# Shaping a nanobody against a DUF6036 domain protein

The starting design is a 116-residue nanobody that sits against loops and strands of a DUF6036 domain-containing protein from Acidobacteriota. All structures and binding outcomes here are computed, and none is measured.

Target sequence: MKDQIEVLLSVVRVLDDLQIPYIVVGSVASSLQGFSRATADVDIVVDIHLEQAAPLFAALKDEYYIDEQAIRRAISLRRSFNAINFDSLSKIDVYVIKDDEFSRQELERRRLEALLPGDEMGKVYIASPEDTVLSKLRWYRRGGEVSERQLSDVVGVLKVQSGRLDLEHMRAWADRLDVRDLLEQLLKESAII

Starting nanobody: QVQLQESGGGLVQAGGSLRLSCVASGRTLSDYNNVWFRQAPGKERKFVAAILGGRLRYAESVKGRFTISRDNAKNTVHLQMNSLKPEDTAVYYCHSFKINSTDDYWGKGTQVTVSS

Numbering runs sequentially along each chain, without an antibody scheme. Residues belong to the nanobody unless marked as the target's.

In CDR1, N33 meets target Y65, while V35 joins framework F47 against target L89. In CDR2, L52 touches target Y65, F86 and L89, and R55 and R57 flank target F86. In CDR3, F97, I99 and N100 follow the target strand from F81 to I84.

Each trial changes the baseline, the best design so far.

## The loops around target Y65

Problem 1. G53 in CDR2 grazes target Y65, and D104 in CDR3 has no steady contact. What do G53D and D104E do?

Solution. The ranking hardly moves, and the baseline stays. D53 rests against target Y65 without evident benefit, while E104 stays clear of the target.

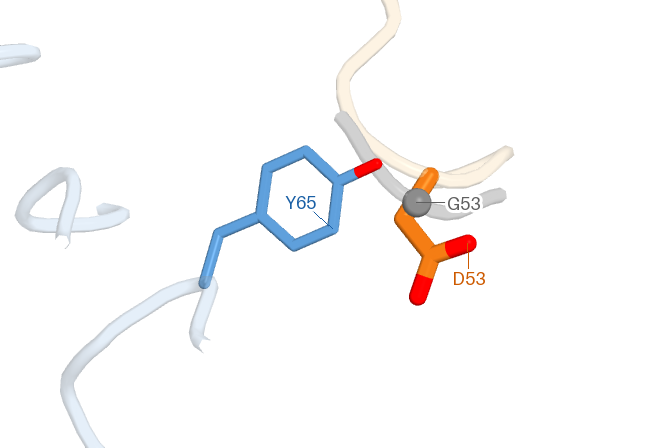
G53D beside target Y65, with the old side chain gray, the new one orange and target residues blue. Only one of the repeated predictions is pictured each time, with dashes for its possible hydrogen bonds; the text follows the consensus of the predictions, so the two can differ.

Problem 2. N33, L52 and I99 all touch target Y65. How does a design with N33M, L52Y and I99Q fare?

Solution. It ranks far worse, with no reliable placement on the target. Tyrosine may crowd position 52, and glutamine puts a polar group against an aromatic ring, but this trial cannot separate the replacements.

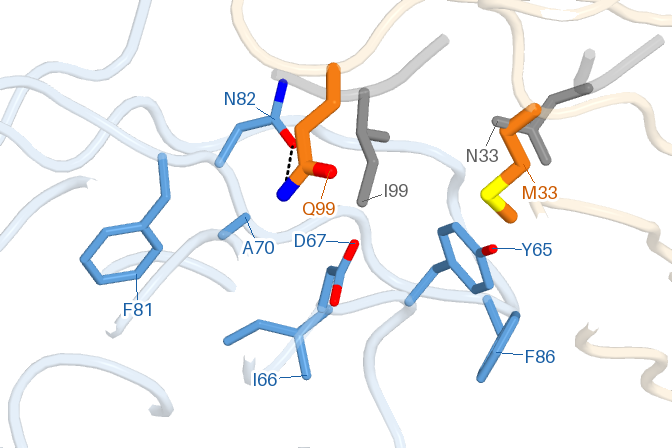
I99Q and N33M near target Y65, N82 and F86.

Problem 3. N100 touches target A70 and F81 and hydrogen-bonds with target N82. What follows from N100P, combined with N33R and L52F beside target Y65?

Solution. The variant underperforms badly in silico, and its position is uncertain. Proline lacks a backbone NH and restricts the loop, which could disturb the bonding to target N82. The two larger side chains may also contribute.

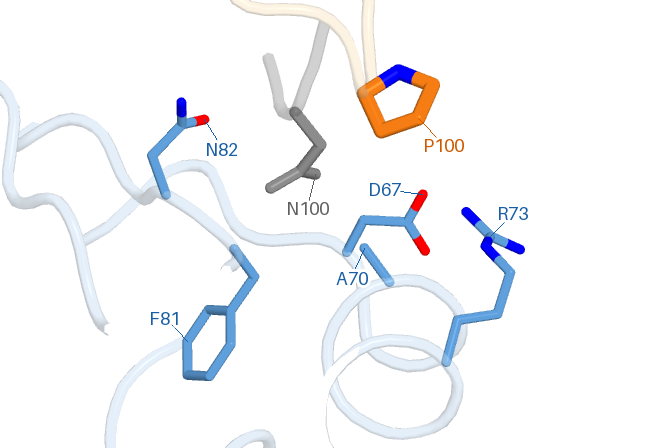
N100P overlaid on the baseline pose, near target A70, F81 and N82.

## CDR3 and the target strand

Problem 4. T102 in CDR3 has no lasting contact with the target. Does T102D matter?

Solution. Predicted binding is essentially unchanged, so the baseline stays. The aspartate finds no target partner either.

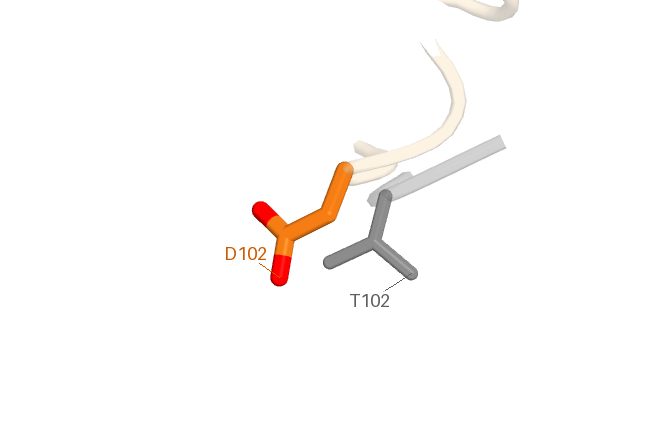
T102D, with no target residue close enough to draw.

Problem 5. R57 lies against target F86 and hydrogen-bonds to its backbone, while N100 bonds with target N82. What about R57E with N100H?

Solution. Predicted binding is much weaker, and no dependable pose emerges. Glutamate cannot normally donate a hydrogen bond and may be repelled by target D87, while histidine may fit poorly at target N82. Either could be responsible.

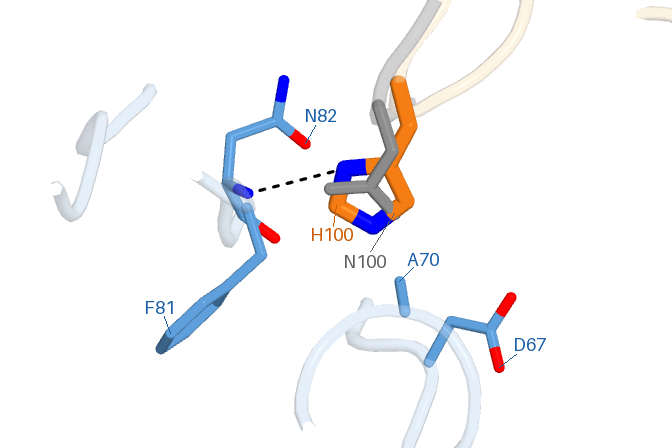
N100H near target A70, F81 and N82.

Problem 6. N33 and I99 meet target Y65, and I99 and N100 meet target N82. How do N33Q, I99G and N100M affect the design?

Solution. It falls far below the baseline and cannot be placed with confidence. Glycine removes a hydrophobic side chain and methionine removes a hydrogen-bonding amide, both plausible costs, though neither is isolated.

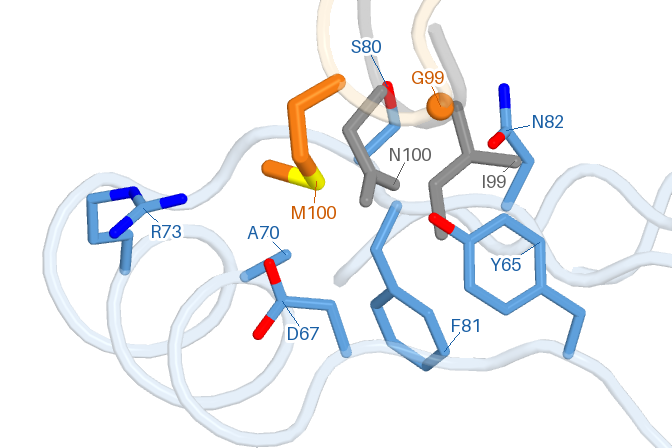
N100M and I99G overlaid on the baseline pose, near target Y65, F81 and N82.

Problem 7. F97 in CDR3 rests on target I84. What happens with F97E?

Solution. This replacement alone ranks far worse and leaves the pose unresolved. Isoleucine offers a carboxylate no polar partner, so the likely cost is lost hydrophobic cover together with a poorly solvated charge.

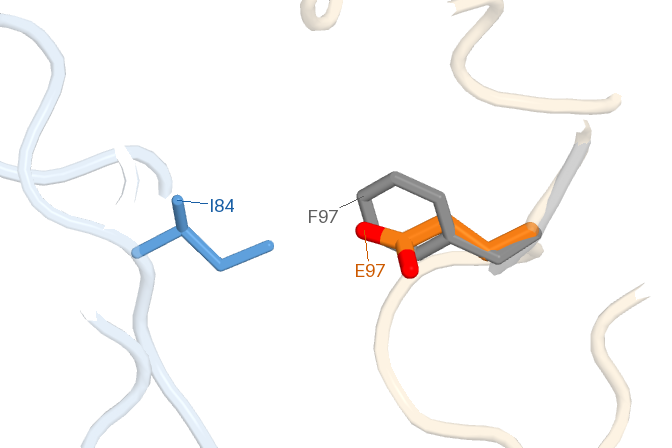
F97E overlaid on the baseline pose, beside target I84.

## CDR2 and the loop at target F86

Problem 8. R57 both touches target F86 and hydrogen-bonds to its backbone. How does R57S compare?

Solution. Predicted binding is stronger, and R57S enters the baseline. Serine gives up the nonpolar contact but keeps a hydrogen bond to the target F86 backbone. A short side chain may supply that bond with less crowding and less flexibility to lose.

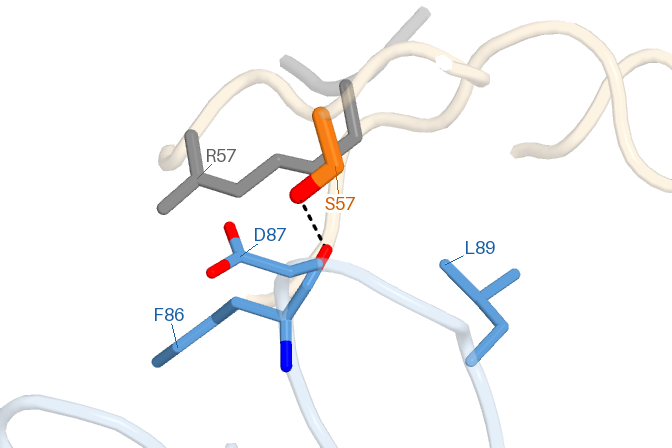
R57S beside target F86, D87 and L89.

Problem 9. V35 touches target L89, G53 brushes target Y65, and S57 bonds to target F86. What comes of V35L, G53H and S57K?

Solution. The design underperforms by a wide margin in silico, without a trustworthy pose. All three residues grow, so crowding is plausible, though the source is unclear.

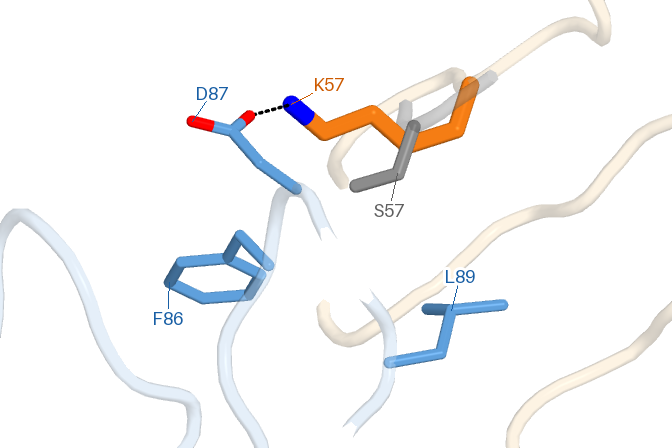
S57K beside target F86, D87 and L89.

Problem 10. L52 sits among target Y65, F86 and L89, and S57 bonds to the target F86 backbone. Where do L52M and S57G rank?

Solution. Together they rank far worse. Methionine keeps leucine's partners and also reaches target I84, but glycine loses steady contact. The missing hydrogen bond or a poorer fit at 52 could explain the drop; an added contact does not guarantee a gain.

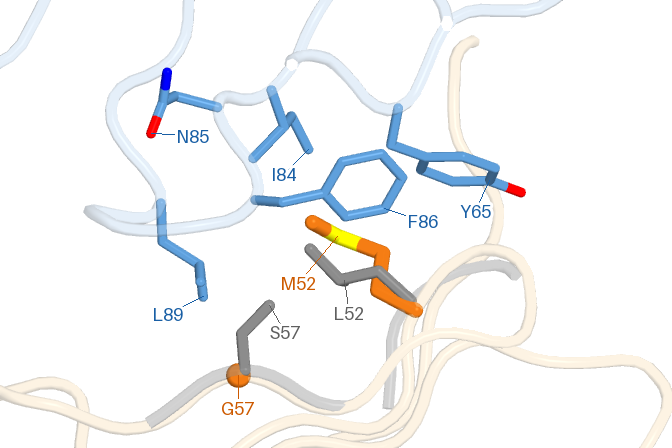
L52M and S57G near target Y65, I84, F86 and L89.

## The hydrophobic patch around target I84

Problem 11. I99 now touches target Y65, N82 and I84, while T102 stays off the target. What do I99L and T102D do?

Solution. The pair outperforms the baseline in silico, and both are carried forward. L99 keeps those partners and adds target I66, while D102 makes no steady contact. Since T102D alone was neutral on an earlier baseline, leucine probably supplies the gain, perhaps because it branches farther from the backbone.

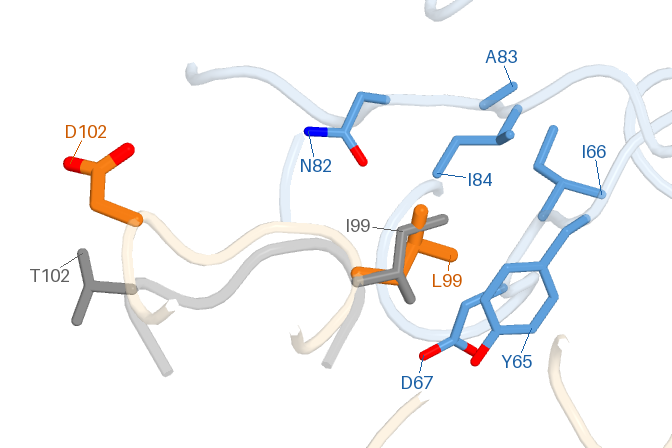
I99L and T102D, with target Y65, I66, N82 and I84.

Problem 12. L52 touches target Y65, F86 and L89, whereas Y58 in CDR2 has no regular partner. What is the effect of L52I with Y58R?

Solution. Predicted binding is weaker. I52 keeps the same neighbours and R58 gains none, but N33 loses a hydrogen bond that the baseline makes to target Y65. Isoleucine's branching may shift the local fit, although Y58R cannot be excluded.

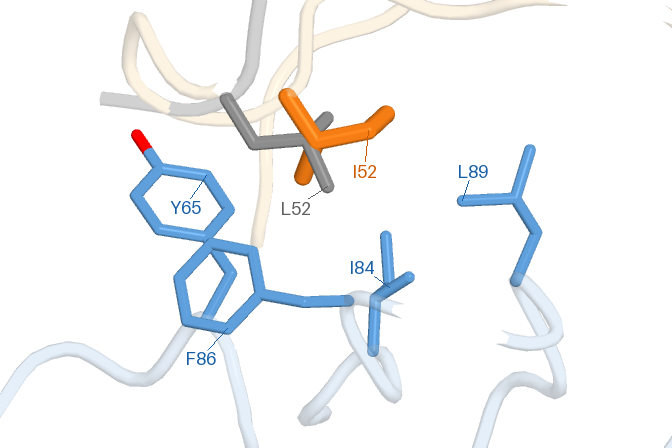
L52I among target Y65, I84, F86 and L89.

Problem 13. R55 touches target F86 and bonds to the target D62 backbone, while F97 and L99 cover target I84. How do R55K, F97P and L99I fare?

Solution. They rank far worse, with no convincing placement. Proline removes the aromatic ring and may distort CDR3, lysine offers fewer bonding options than arginine, and L99I reverses a probable gain. Their separate shares are unknown.

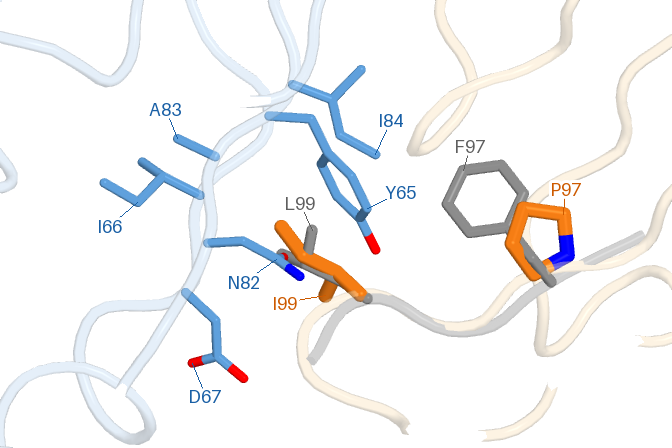
L99I and F97P near target Y65, I66, N82 and I84.

## The rim and centre of the interface

Problem 14. T28 in CDR1, G54 in CDR2 and D104 in CDR3 all lack steady target contacts. What do T28R, G54D and D104E change?

Solution. The variant ranks better, and all three join the baseline. None of the new residues holds a contact with the target, so contacts do not explain the gain.

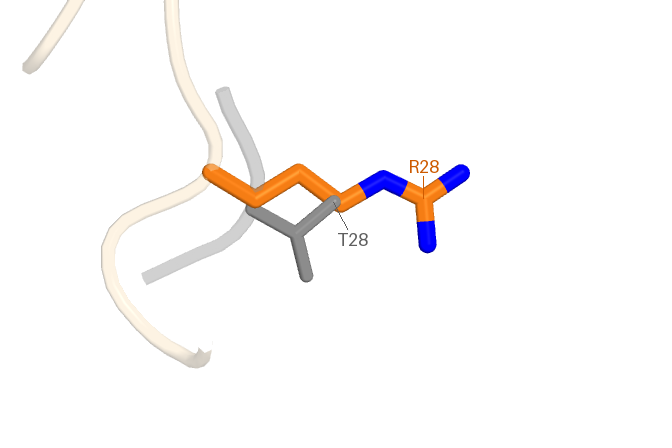
T28R, with no target residue near enough to show.

Problem 15. L52 still lies among target Y65, F86 and L89. What does L52F do on its own?

Solution. Predicted binding is much weaker, although phenylalanine touches the same residues. Its rigid ring probably fits this space poorly. Since isoleucine and methionine also appeared in lower-ranking variants, the site seems to select for leucine's shape as well as its hydrophobicity.

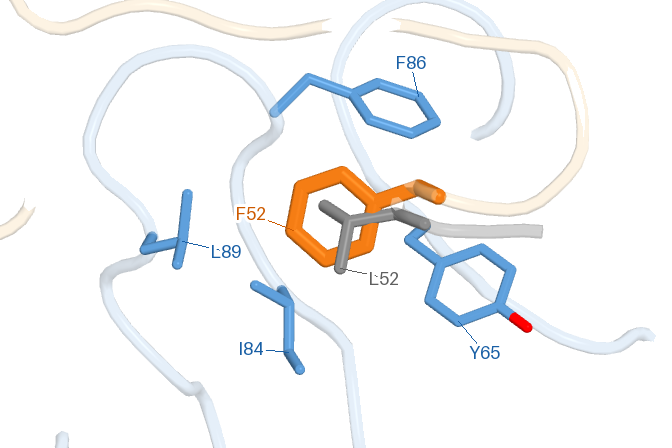
L52F among target Y65, I84, F86 and L89.

Problem 16. D103 in CDR3 makes no steady target contact. How does D103E compare?

Solution. It ranks level with the baseline and is not kept. Glutamate preserves the charge and likewise stays off the target.

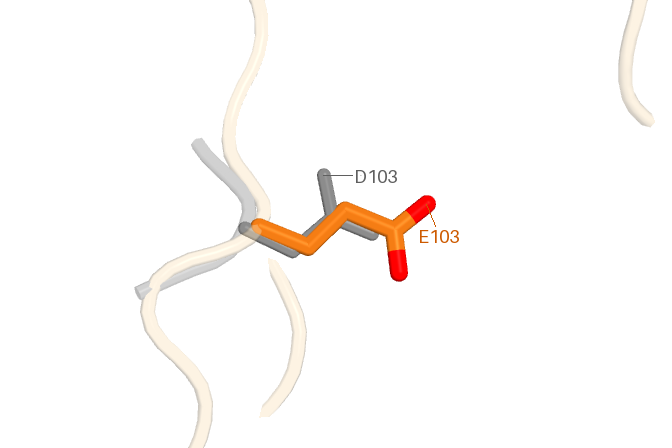
D103E, with no target residue within drawing range.

Problem 17. S57 bonds to target F86, F97 touches target I84, and L99 meets target Y65, I66, N82 and I84. What follows from S57E, F97L and L99F?

Solution. The design underperforms heavily in silico, and its pose is uncertain. Glutamate removes the hydroxyl at 57, and swapping the large and small hydrophobic residues may spoil the CDR3 fit. No single replacement can be blamed.

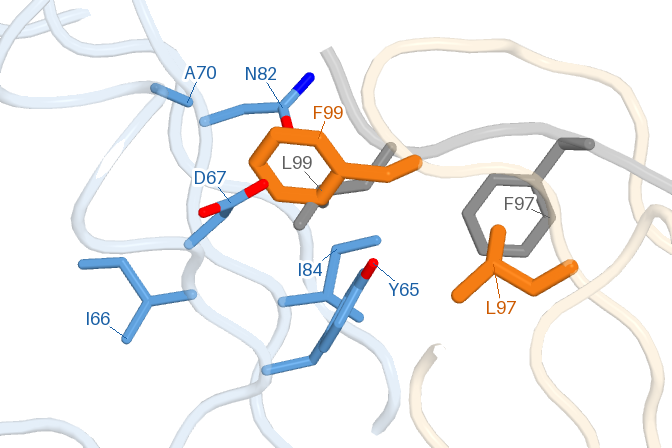
L99F and F97L near target Y65, I66, N82 and I84.

## What this target wants from a binder

The best design comes from trial 14 and carries T28R, G54D, R57S, I99L, T102D and D104E. It ranks far better than the start, with a confidently predicted interface.

Final nanobody: QVQLQESGGGLVQAGGSLRLSCVASGRRLSDYNNVWFRQAPGKERKFVAAILGDRLSYAESVKGRFTISRDNAKNTVHLQMNSLKPEDTAVYYCHSFKLNSDDEYWGKGTQVTVSS

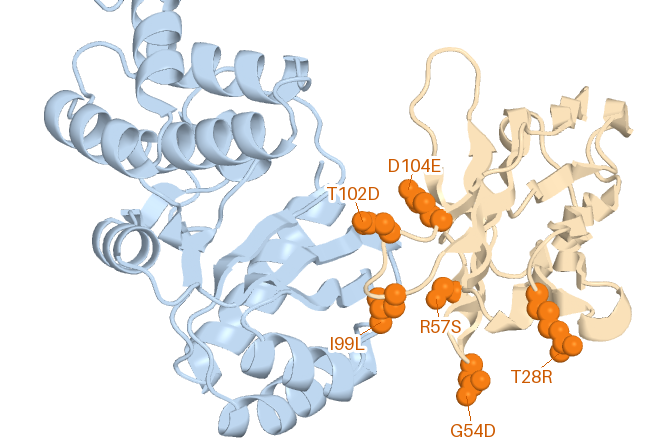
The final complex, with the target pale blue, the binder pale orange and side chains that differ from the start as orange spheres.

The predictions favor a closely fitted hydrophobic centre: leucine at 52 among target Y65, F86 and L89, phenylalanine at 97 on target I84, and leucine at 99 reaching target Y65, I66, N82 and I84. V35, F47 and A50 complete the cover of target L89.

Around that centre, they favor well-placed hydrogen bonds, especially from a small serine at 57 to the target F86 backbone. The best design also keeps N33 bonded to target Y65, R55 to the target D62 backbone and N100 to target N82, though these three are never changed alone. Outlying positions 28, 54 and 102 to 104 accept charged residues.

The clearest things to avoid are an aromatic ring at 52 and a negative charge at 97. Combined replacements also argue, less directly, against glycine, glutamate or lysine at 57, and against glycine, glutamine or phenylalanine at 99.